# Editing a minibinder against a thioredoxin-dependent peroxiredoxin

The target is a thioredoxin-dependent peroxiredoxin from Pseudomonadota.

Target sequence: MTTDDTPASLPDDGAADHLTSGLVLPDMALPSSRGGMLNLSTRAGAAVVYVYPWTGRPGVSDPPGWDTIPGAHGSTPETEGFRDYYLKFRAQRIEVFGLSAQSPEHHAELIERLAVPFPLLSDETLALQAALKLPTFEAGGVTYLKRLTLLVRDGRITHTFYPVERPASHAREVLEWLDEKRRAIAR

Starting binder sequence: SKAKEERDERKVEIAELFEPDMNFARDMRKDLLAQLREAKRAGDTKEAAKVRRMLKELREIEIKQEEDFEELLEEAEEEGEEKIEEEEEEEEEQ

The two are predicted to dock like this:
Amino acid sequence: MTTDDTPASLPDDGAADHLTSGLVLPDMALPSSRGGMLNLSTRAGAAVVYVYPWTGRPGVSDPPGWDTIPGAHGSTPETEGFRDYYLKFRAQRIEVFGLSAQSPEHHAELIERLAVPFPLLSDETLALQAALKLPTFEAGGVTYLKRLTLLVRDGRITHTFYPVERPASHAREVLEWLDEKRRAIAR
Amino acid sequence: SKAKEERDERKVEIAELFEPDMNFARDMRKDLLAQLREAKRAGDTKEAAKVRRMLKELREIEIKQEEDFEELLEEAEEEGEEKIEEEEEEEEEQ
């Protein structure tokens, strides 16, 4: 469930302004939570790629200073949202991928624990981050990807959501945006 | 007429946008029904319940897809009729 009382205190800093419609994704394979490698640039069709900083595990502390970094929290409820709305994306022939700098092993644990029906991709080396200049922040000497979402088609960005103010309701908001775009095309 | 051609082109565009998705949803339903049969055969009541919930959700999605499709086709028809009438009125005034 989304909450309308979530503070809207995450202003757009322009850090994703270069991620424009038409931008070609780098030809780069990433480790997948399902094992093996997955290359977003060579896949036909549409996908949503939600990028997030970090998810924890039960009994493990947050990174240092996490509560003070705007937008750092919310990756678990964001993932649960895409999980819960997964059939709605798939029914429009839209694949779903998550992306974080966490390890493939961390991602494998997460998909099993939360029953995530789609792959999580690892940019642990930050190679994709460097190629796309994805915005980042640091905590405790570790670099994390800032939260954003890419809509892609046939290896190219078609739209970018940044900042993501309400991670828990974001999957629903993306679907609503897609519905509005479809209706606009018909007019 | 030009207005008639524009209406027909819009209706084709709407169909091209929706029909592949509706066909894909039908294929998803076939897959889920097969999964339900397997879960029941295996006596896996938790899996069967999960698949039944997915089938219910998919049915709601299919209904919305059809409603959106029909609504957009109706809007295209109504807007096309208005333009055709405007063309006919302009011709009569000349």
């Amino acid at each position: 469930m989304t909450t309308d009382d979530t503070p809207a205190s995450l202003p757009d800093d322009g850090a994703a302004d270069h991620l424009t419609s038409g931008l070609v994704l780098p030809d780069m394979a990433l480790p997948s939570s399902r094992g093996g490698m997955l290359n977003l640039s060579t896949r036909a069709g549409a996908a949503v790629v939600y990028v997030y900083p970090w998810t924890g595990r039960p009994g493990v502390s947050d990174p240092p200073g996490w509560d003070t970094i705007p937008g750092a929290h919310g990756s678990t409820p964001e993932t649960e949202g895409f999980r819960d709305y997964y059939l709605k994306f798939r029914a429009q022939r839209i694949e779903v991928f998550g992306l974080s700098a966490q390890s493939p092993e961390h991602h494998a644990e997460l998909i099993e624990r939360l029953a995530v029906p789609f792959p999580l991709l690892s940019d642990e080396t930050l190679a994709l981050q460097a190629a796309l200049k994805l915005p980042t922040f640091e905590a405790g000497g570790v670099t994390y990807l800032k939260r954003l979402t890419l809509l892609v088609r046939d290896g190219r960005i078609t739209h970018t959501f940044y900042p993501v103010e309400r991670p828990a309701s974001h999957a629903r908001e993306v679907l609503e945006w897609l519905d509005e775009k479809r209706r606009a095309i018909a007019r | 007429s030009k207005a008639k051609e524009e209406r027909d082109e819009r209706k084709v565009e709407i169909a091209e946008l929706f029909e592949p998705d509706m066909n894909f949803a039908r294929d998803m339903r076939k897959d889920l029904l097969a999964q339900l049969r397997e879960a029941k055969r295996a006596g896996d009541t938790k899996e069967a319940a999960k698949v039944r919930r997915m089938l219910k959700e998919l049915r709601e999605i299919e209904i919305k897809q059809e409603e959106d499709f029909e609504e957009l086709l109706e809007e295209a028809e109504e807007e096309g009729e208005e333009k055709i009438e405007e063309e006919e009125e302009e011709e009569e005034e000349q």

All structures and binding outcomes here are computed predictions, and none has been measured.

## Trial 1: A34G

A34G removes a methyl group from the binder's first helix, at a position with no lasting contact with the target. Honestly, the mutant looks like an improvement in predicted binding, and it becomes the incumbent.

G34 does not engage the target either. Elsewhere, binder E75 gains a salt bridge to target R187. Glycine usually makes a helix more flexible and might let the binder settle differently, but the local contacts do not explain the gain.

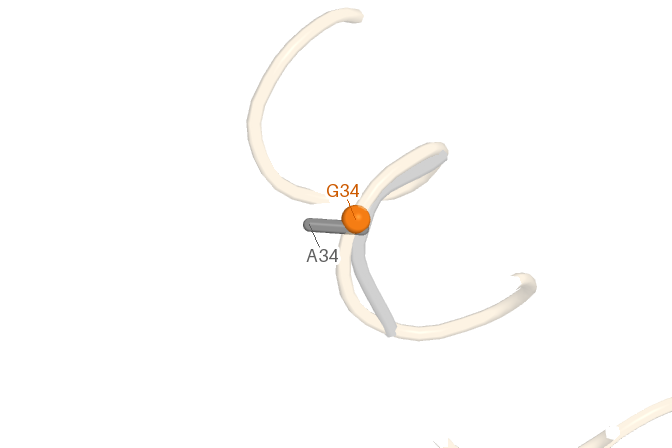
Close-up of A34G, with no target residue near enough to draw; the color scheme is gray for old side chains, orange for new ones and blue for target residues. These views use one predicted model apiece and draw its polar contacts as dashes; the text counts only contacts that most of the models share.

## Trial 2: D21F

D21F puts an aromatic ring in place of a first-helix aspartate that rests against target Q92 and forms salt bridges with target R93 and R182. By prediction, this binder should bind about as avidly as the incumbent, so D21 stays.

The binder adopts a different pose, with F21 against target P117. The new arrangement may make up for the lost salt bridges, so the tie does not show that phenylalanine suits the original site.

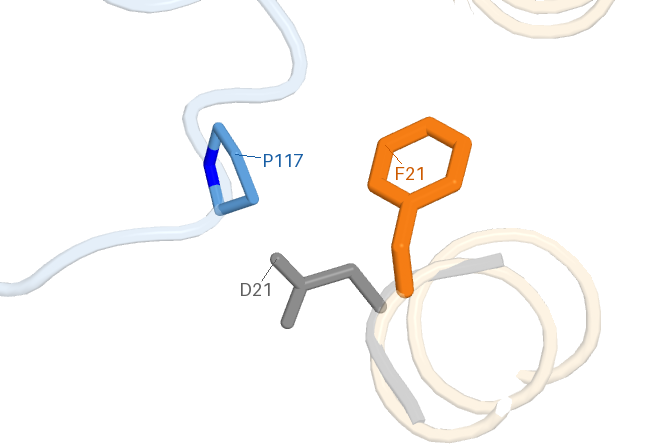
D21F and target P117, with the old binder superimposed on the new pose.

## Trial 3: L17Q

L17Q substitutes a polar amide for a first-helix leucine that lies against target R182 and A186. The edit is worth a look, because it hardly moves predicted binding. The incumbent keeps L17.

Again the pose changes, and Q17 makes a backbone hydrogen bond with target R93. Losing the nonpolar contact may tip the binder into another arrangement of similar quality.

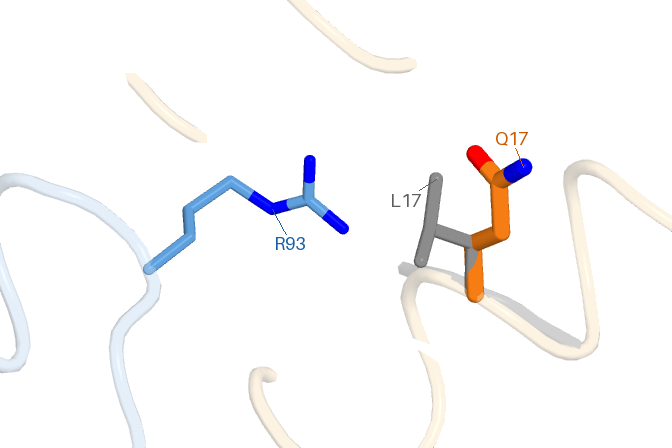
L17Q and target R93, with the old binder overlaid on the new pose.

## Trial 4: K64E

K64E reverses a charge on the binder's second helix, where the lysine has no consistent partner on the target. According to the calculations, it probably improves binding by a large margin. The incumbent now carries A34G+K64E.

E64 has no consistent partner either, although binder L17 gains packing against target I185. The target site is rich in basic residues, including K88, R90, R93, R182 and R183, so a plausible reason is longer-range electrostatics: an acid should approach this surface more easily than a lysine.

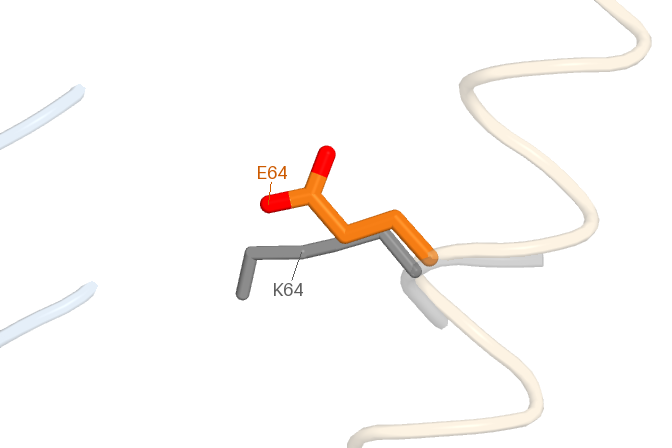
Close-up of K64E, with no target residue within drawing range.

## Trial 5: L72E

L72E places an acid on the second helix, where the leucine only grazes target R183 and A186. Modeling suggests that the binder loses a great deal of affinity, and the edit is dropped.

E72 finds no stable contact. Binder D68 is no longer close to the like-charged target D179, but any relief from that is evidently not enough. The leucine may help seat the helix or support the binder's fold more than its light contact implies. Even against a basic site, the value of an acid depends on its position.

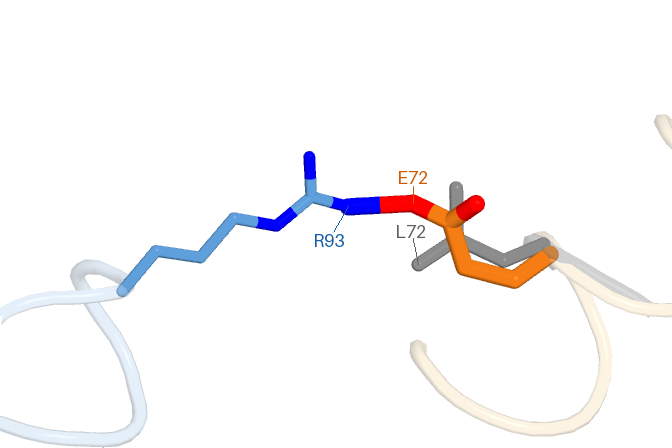
L72E and target R93, with the old binder aligned to the new pose.

## Trial 6: F24V

F24V shrinks a first-helix side chain whose ring lies against target R90 and R93. The variant's predicted grip on the target is looser than before, so the incumbent retains F24.

V24 still touches target R93 but no longer reaches R90, while binder M28 picks up a contact with target A91. An aromatic ring offers a broad face to long arginine side chains, and valine is probably too short to replace it. Valine is also less comfortable in a helix.

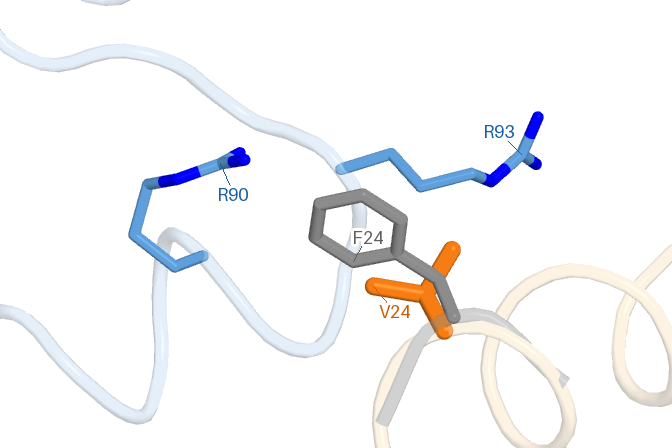
F24V shown with target R90 and R93.

## Trial 7: M28E+M54I+I61W

M28E+M54I+I61W changes a group of nonpolar binder residues. M28, on the first helix, touches target R90; on the second, M54 meets target L87, and I61 meets target L87 and K88. Honestly, the mutant looks like a long step backward in the predictions, and none of the edits is kept.

The binder cannot be placed reliably, so its new contacts are unknown. A new charge, a branched side chain or a bulky indole could each disturb this patch, but the trial cannot separate their effects.

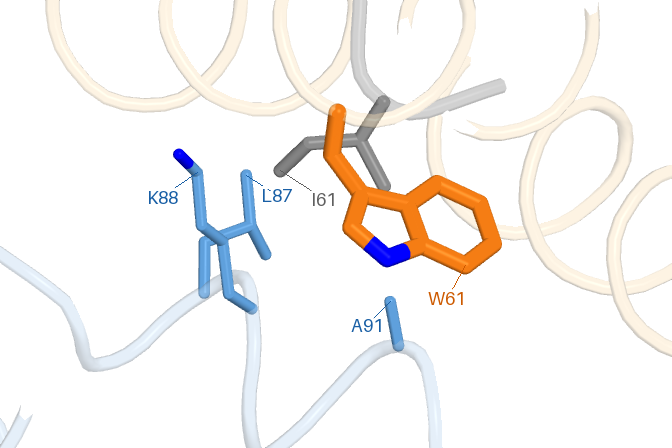
The I61W edit shown with target L87, K88 and A91.

## Trial 8: I14F

I14F enlarges a first-helix residue that sits against target A186. This binder is expected to bind far less avidly than the incumbent, and I14 stays.

No trustworthy pose emerges. The isoleucine meets a small alanine near the end of a target helix, and there may be too little room for a rigid ring. Keeping a residue hydrophobic does not guarantee that its shape fits.

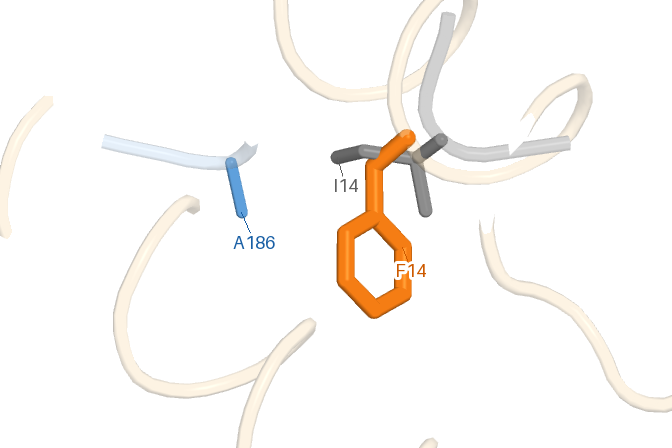
I14F shown with target A186.

## Trial 9: L72D

L72D puts a short acid in place of the second-helix leucine that brushes target R183 and A186. It is worth a look, because it severely impairs computed binding. The incumbent is unchanged.

D72 forms a salt bridge with target R93, but in a different pose. Both acids tried here fare badly, which suggests that the position needs nonpolar bulk or tolerates negative charge poorly. A new salt bridge alone is weak evidence of a better interface.

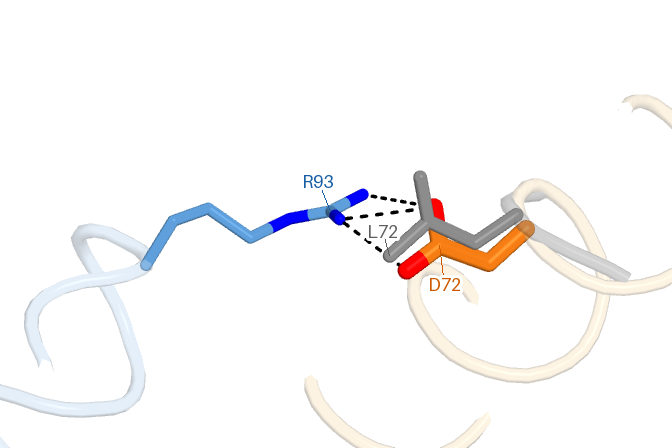
L72D and target R93, with the old binder superimposed on the new pose.

## Trial 10: L58N

L58N makes a second-helix residue polar, replacing a leucine in marginal contact with target L87. On the modeled evidence, it probably impairs binding greatly, so L58 is retained.

N58 touches target L87 just as lightly, and binder D68 again loses its proximity to target D179. These contacts do not account for the loss. The leucine may help hold the binder's helices together, a job for which asparagine, polar and a poor helix former, is ill suited.

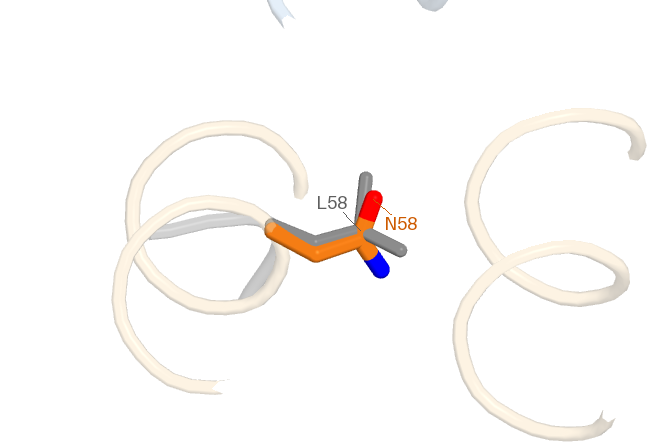
Close-up of L58N, with no target residue close enough to appear.

## Trial 11: E75D

E75D shortens a second-helix acid that has no persistent target contact in the incumbent. Modeling suggests that the binder retains about the same affinity, and E75 remains.

D75 also lacks a regular partner. The charge is conserved and no firm contact is lost, which likely explains why side-chain length matters little here.

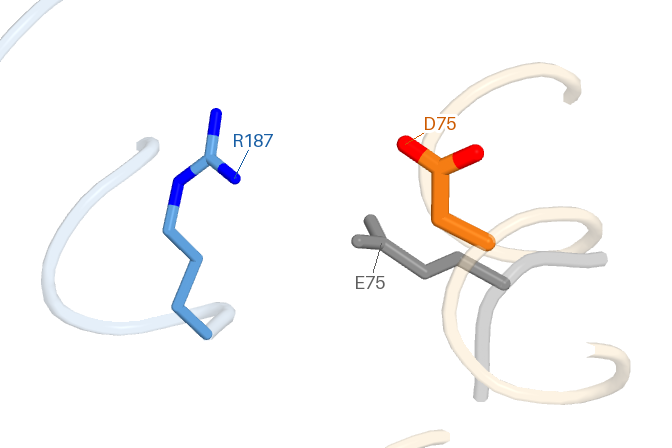
E75D shown with target R187.

## Trial 12: P20K

P20K replaces a first-helix proline that just skims target R93 with a long, positive side chain. The variant's modeled grip is looser than before, and the incumbent keeps P20.

The binder docks differently. K20 forms a salt bridge with target E95 and a hydrogen bond to the backbone of target A44, but sits near the like-charged target R43. Repulsion from target R93 may disfavor the original pose, or the proline may give the helix a useful shape.

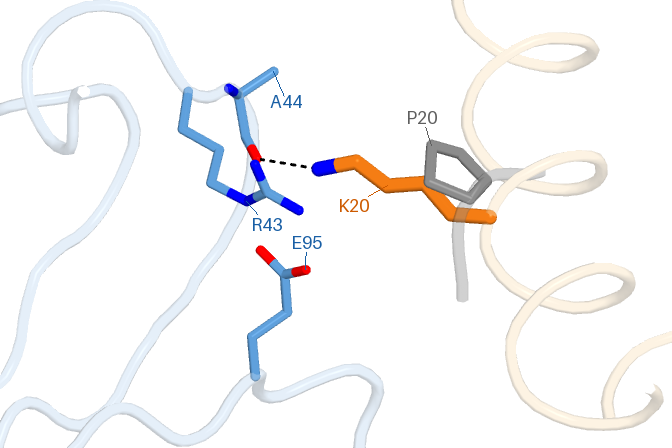
P20K and target R43, A44 and E95, with the old binder overlaid on the new pose.

## Trial 13: F18S

F18S trades a first-helix ring that leans on target R182 for a small polar group. Honestly, the mutant looks like a major setback for predicted binding, and it is discarded.

Its placement is too uncertain to read contacts from. Serine presumably cannot cover the arginine as the ring does, and it may also weaken the binder's own packing.

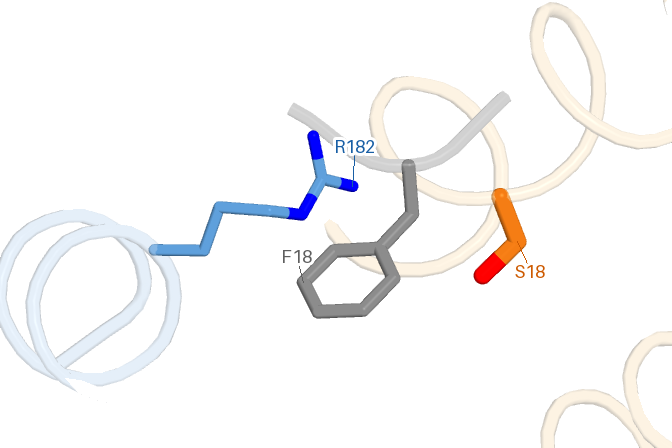
F18S shown with target R182.

## Trial 14: D21N+F24Y+R26K

D21N+F24Y+R26K makes conservative changes along the first helix. Binder D21 touches target Q92 and pairs with target R93 and R182, binder F24 lies against target R90 and R93, and binder R26 has no regular target contact. The edited binder is predicted to bind more avidly than the incumbent and replaces it, with all three edits carried forward.

N21 stays against target Q92 and exchanges the salt bridges for a hydrogen bond to target R93. Y24 preserves the ring's packing and adds a hydrogen bond to target R90. K26 remains out of contact, while binder M28 gains packing on target A91. The new hydrogen bonds are a plausible source of the gain, but no edit is tested alone, so none can take the credit.

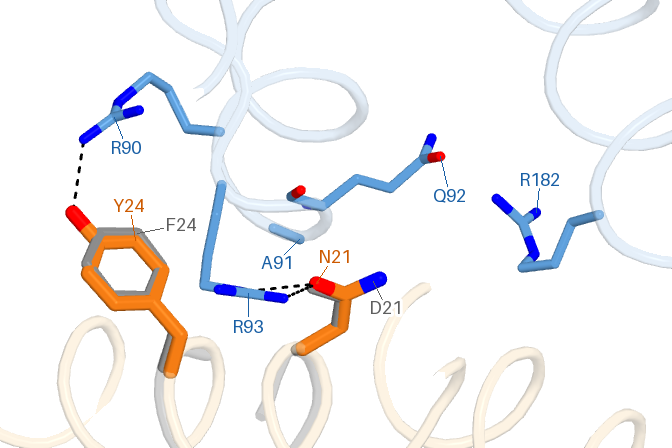
D21N+F24Y shown with target R90, A91, Q92, R93 and R182.

## Trial 15: E57Q

E57Q neutralizes a second-helix glutamate that rests on target L87. It is worth a look, because removing the charge leaves predicted binding about where it is. The incumbent keeps E57.

Q57 still rests on target L87 and adds a hydrogen bond to the backbone of target D84. The shared packing may be what matters, or the new bond may offset a weaker attraction to the basic surface.

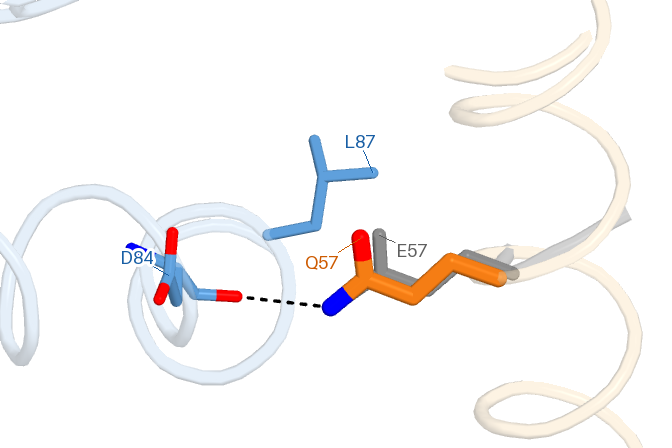
E57Q shown with target D84 and L87.

## The design with D21N+F24Y+R26K+A34G+K64E

The best design overall is the incumbent from trial 14. It is predicted to bind far better than the starting binder, and its interface is modeled with confidence.

Final binder sequence: SKAKEERDERKVEIAELFEPNMNYAKDMRKDLLGQLREAKRAGDTKEAAKVRRMLKELREIEIEQEEDFEELLEEAEEEGEEKIEEEEEEEEEQ

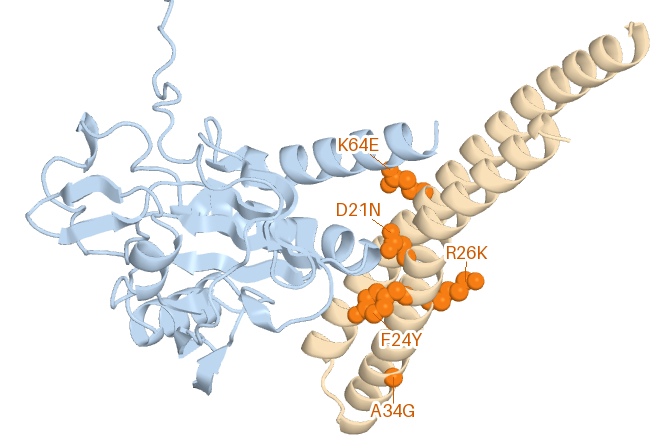
The whole final complex, with the target pale blue, the binder pale orange and side chains that differ from the start as orange spheres.

The predictions favor a binder that combines well-fitted nonpolar packing with polar partners for the target's arginines. On the first helix, aliphatic I14 and L17 together cover target R182, I185 and A186. Rings are preferred to small side chains at binder position 18, against target R182, and position 24, against target R90 and R93. Hydrogen-bonding N21 and Y24 do well in combination with K26.

The favored binder also keeps M28 against target R90 and A91, M54 and I61 around target L87, and Q65 hydrogen-bonded to the backbone of target A91. Its leucines at 58 and 72 appear to matter more than their target contacts suggest. Glutamate is strongly preferred to lysine at binder position 64, while binder D68 and E71 pair with target R183, and binder E75 with target R187.

In the binder, the predictions argue against acids at 72, asparagine at 58, phenylalanine at 14, serine at 18, valine at 24, lysine at 20 and the combination M28E+M54I+I61W.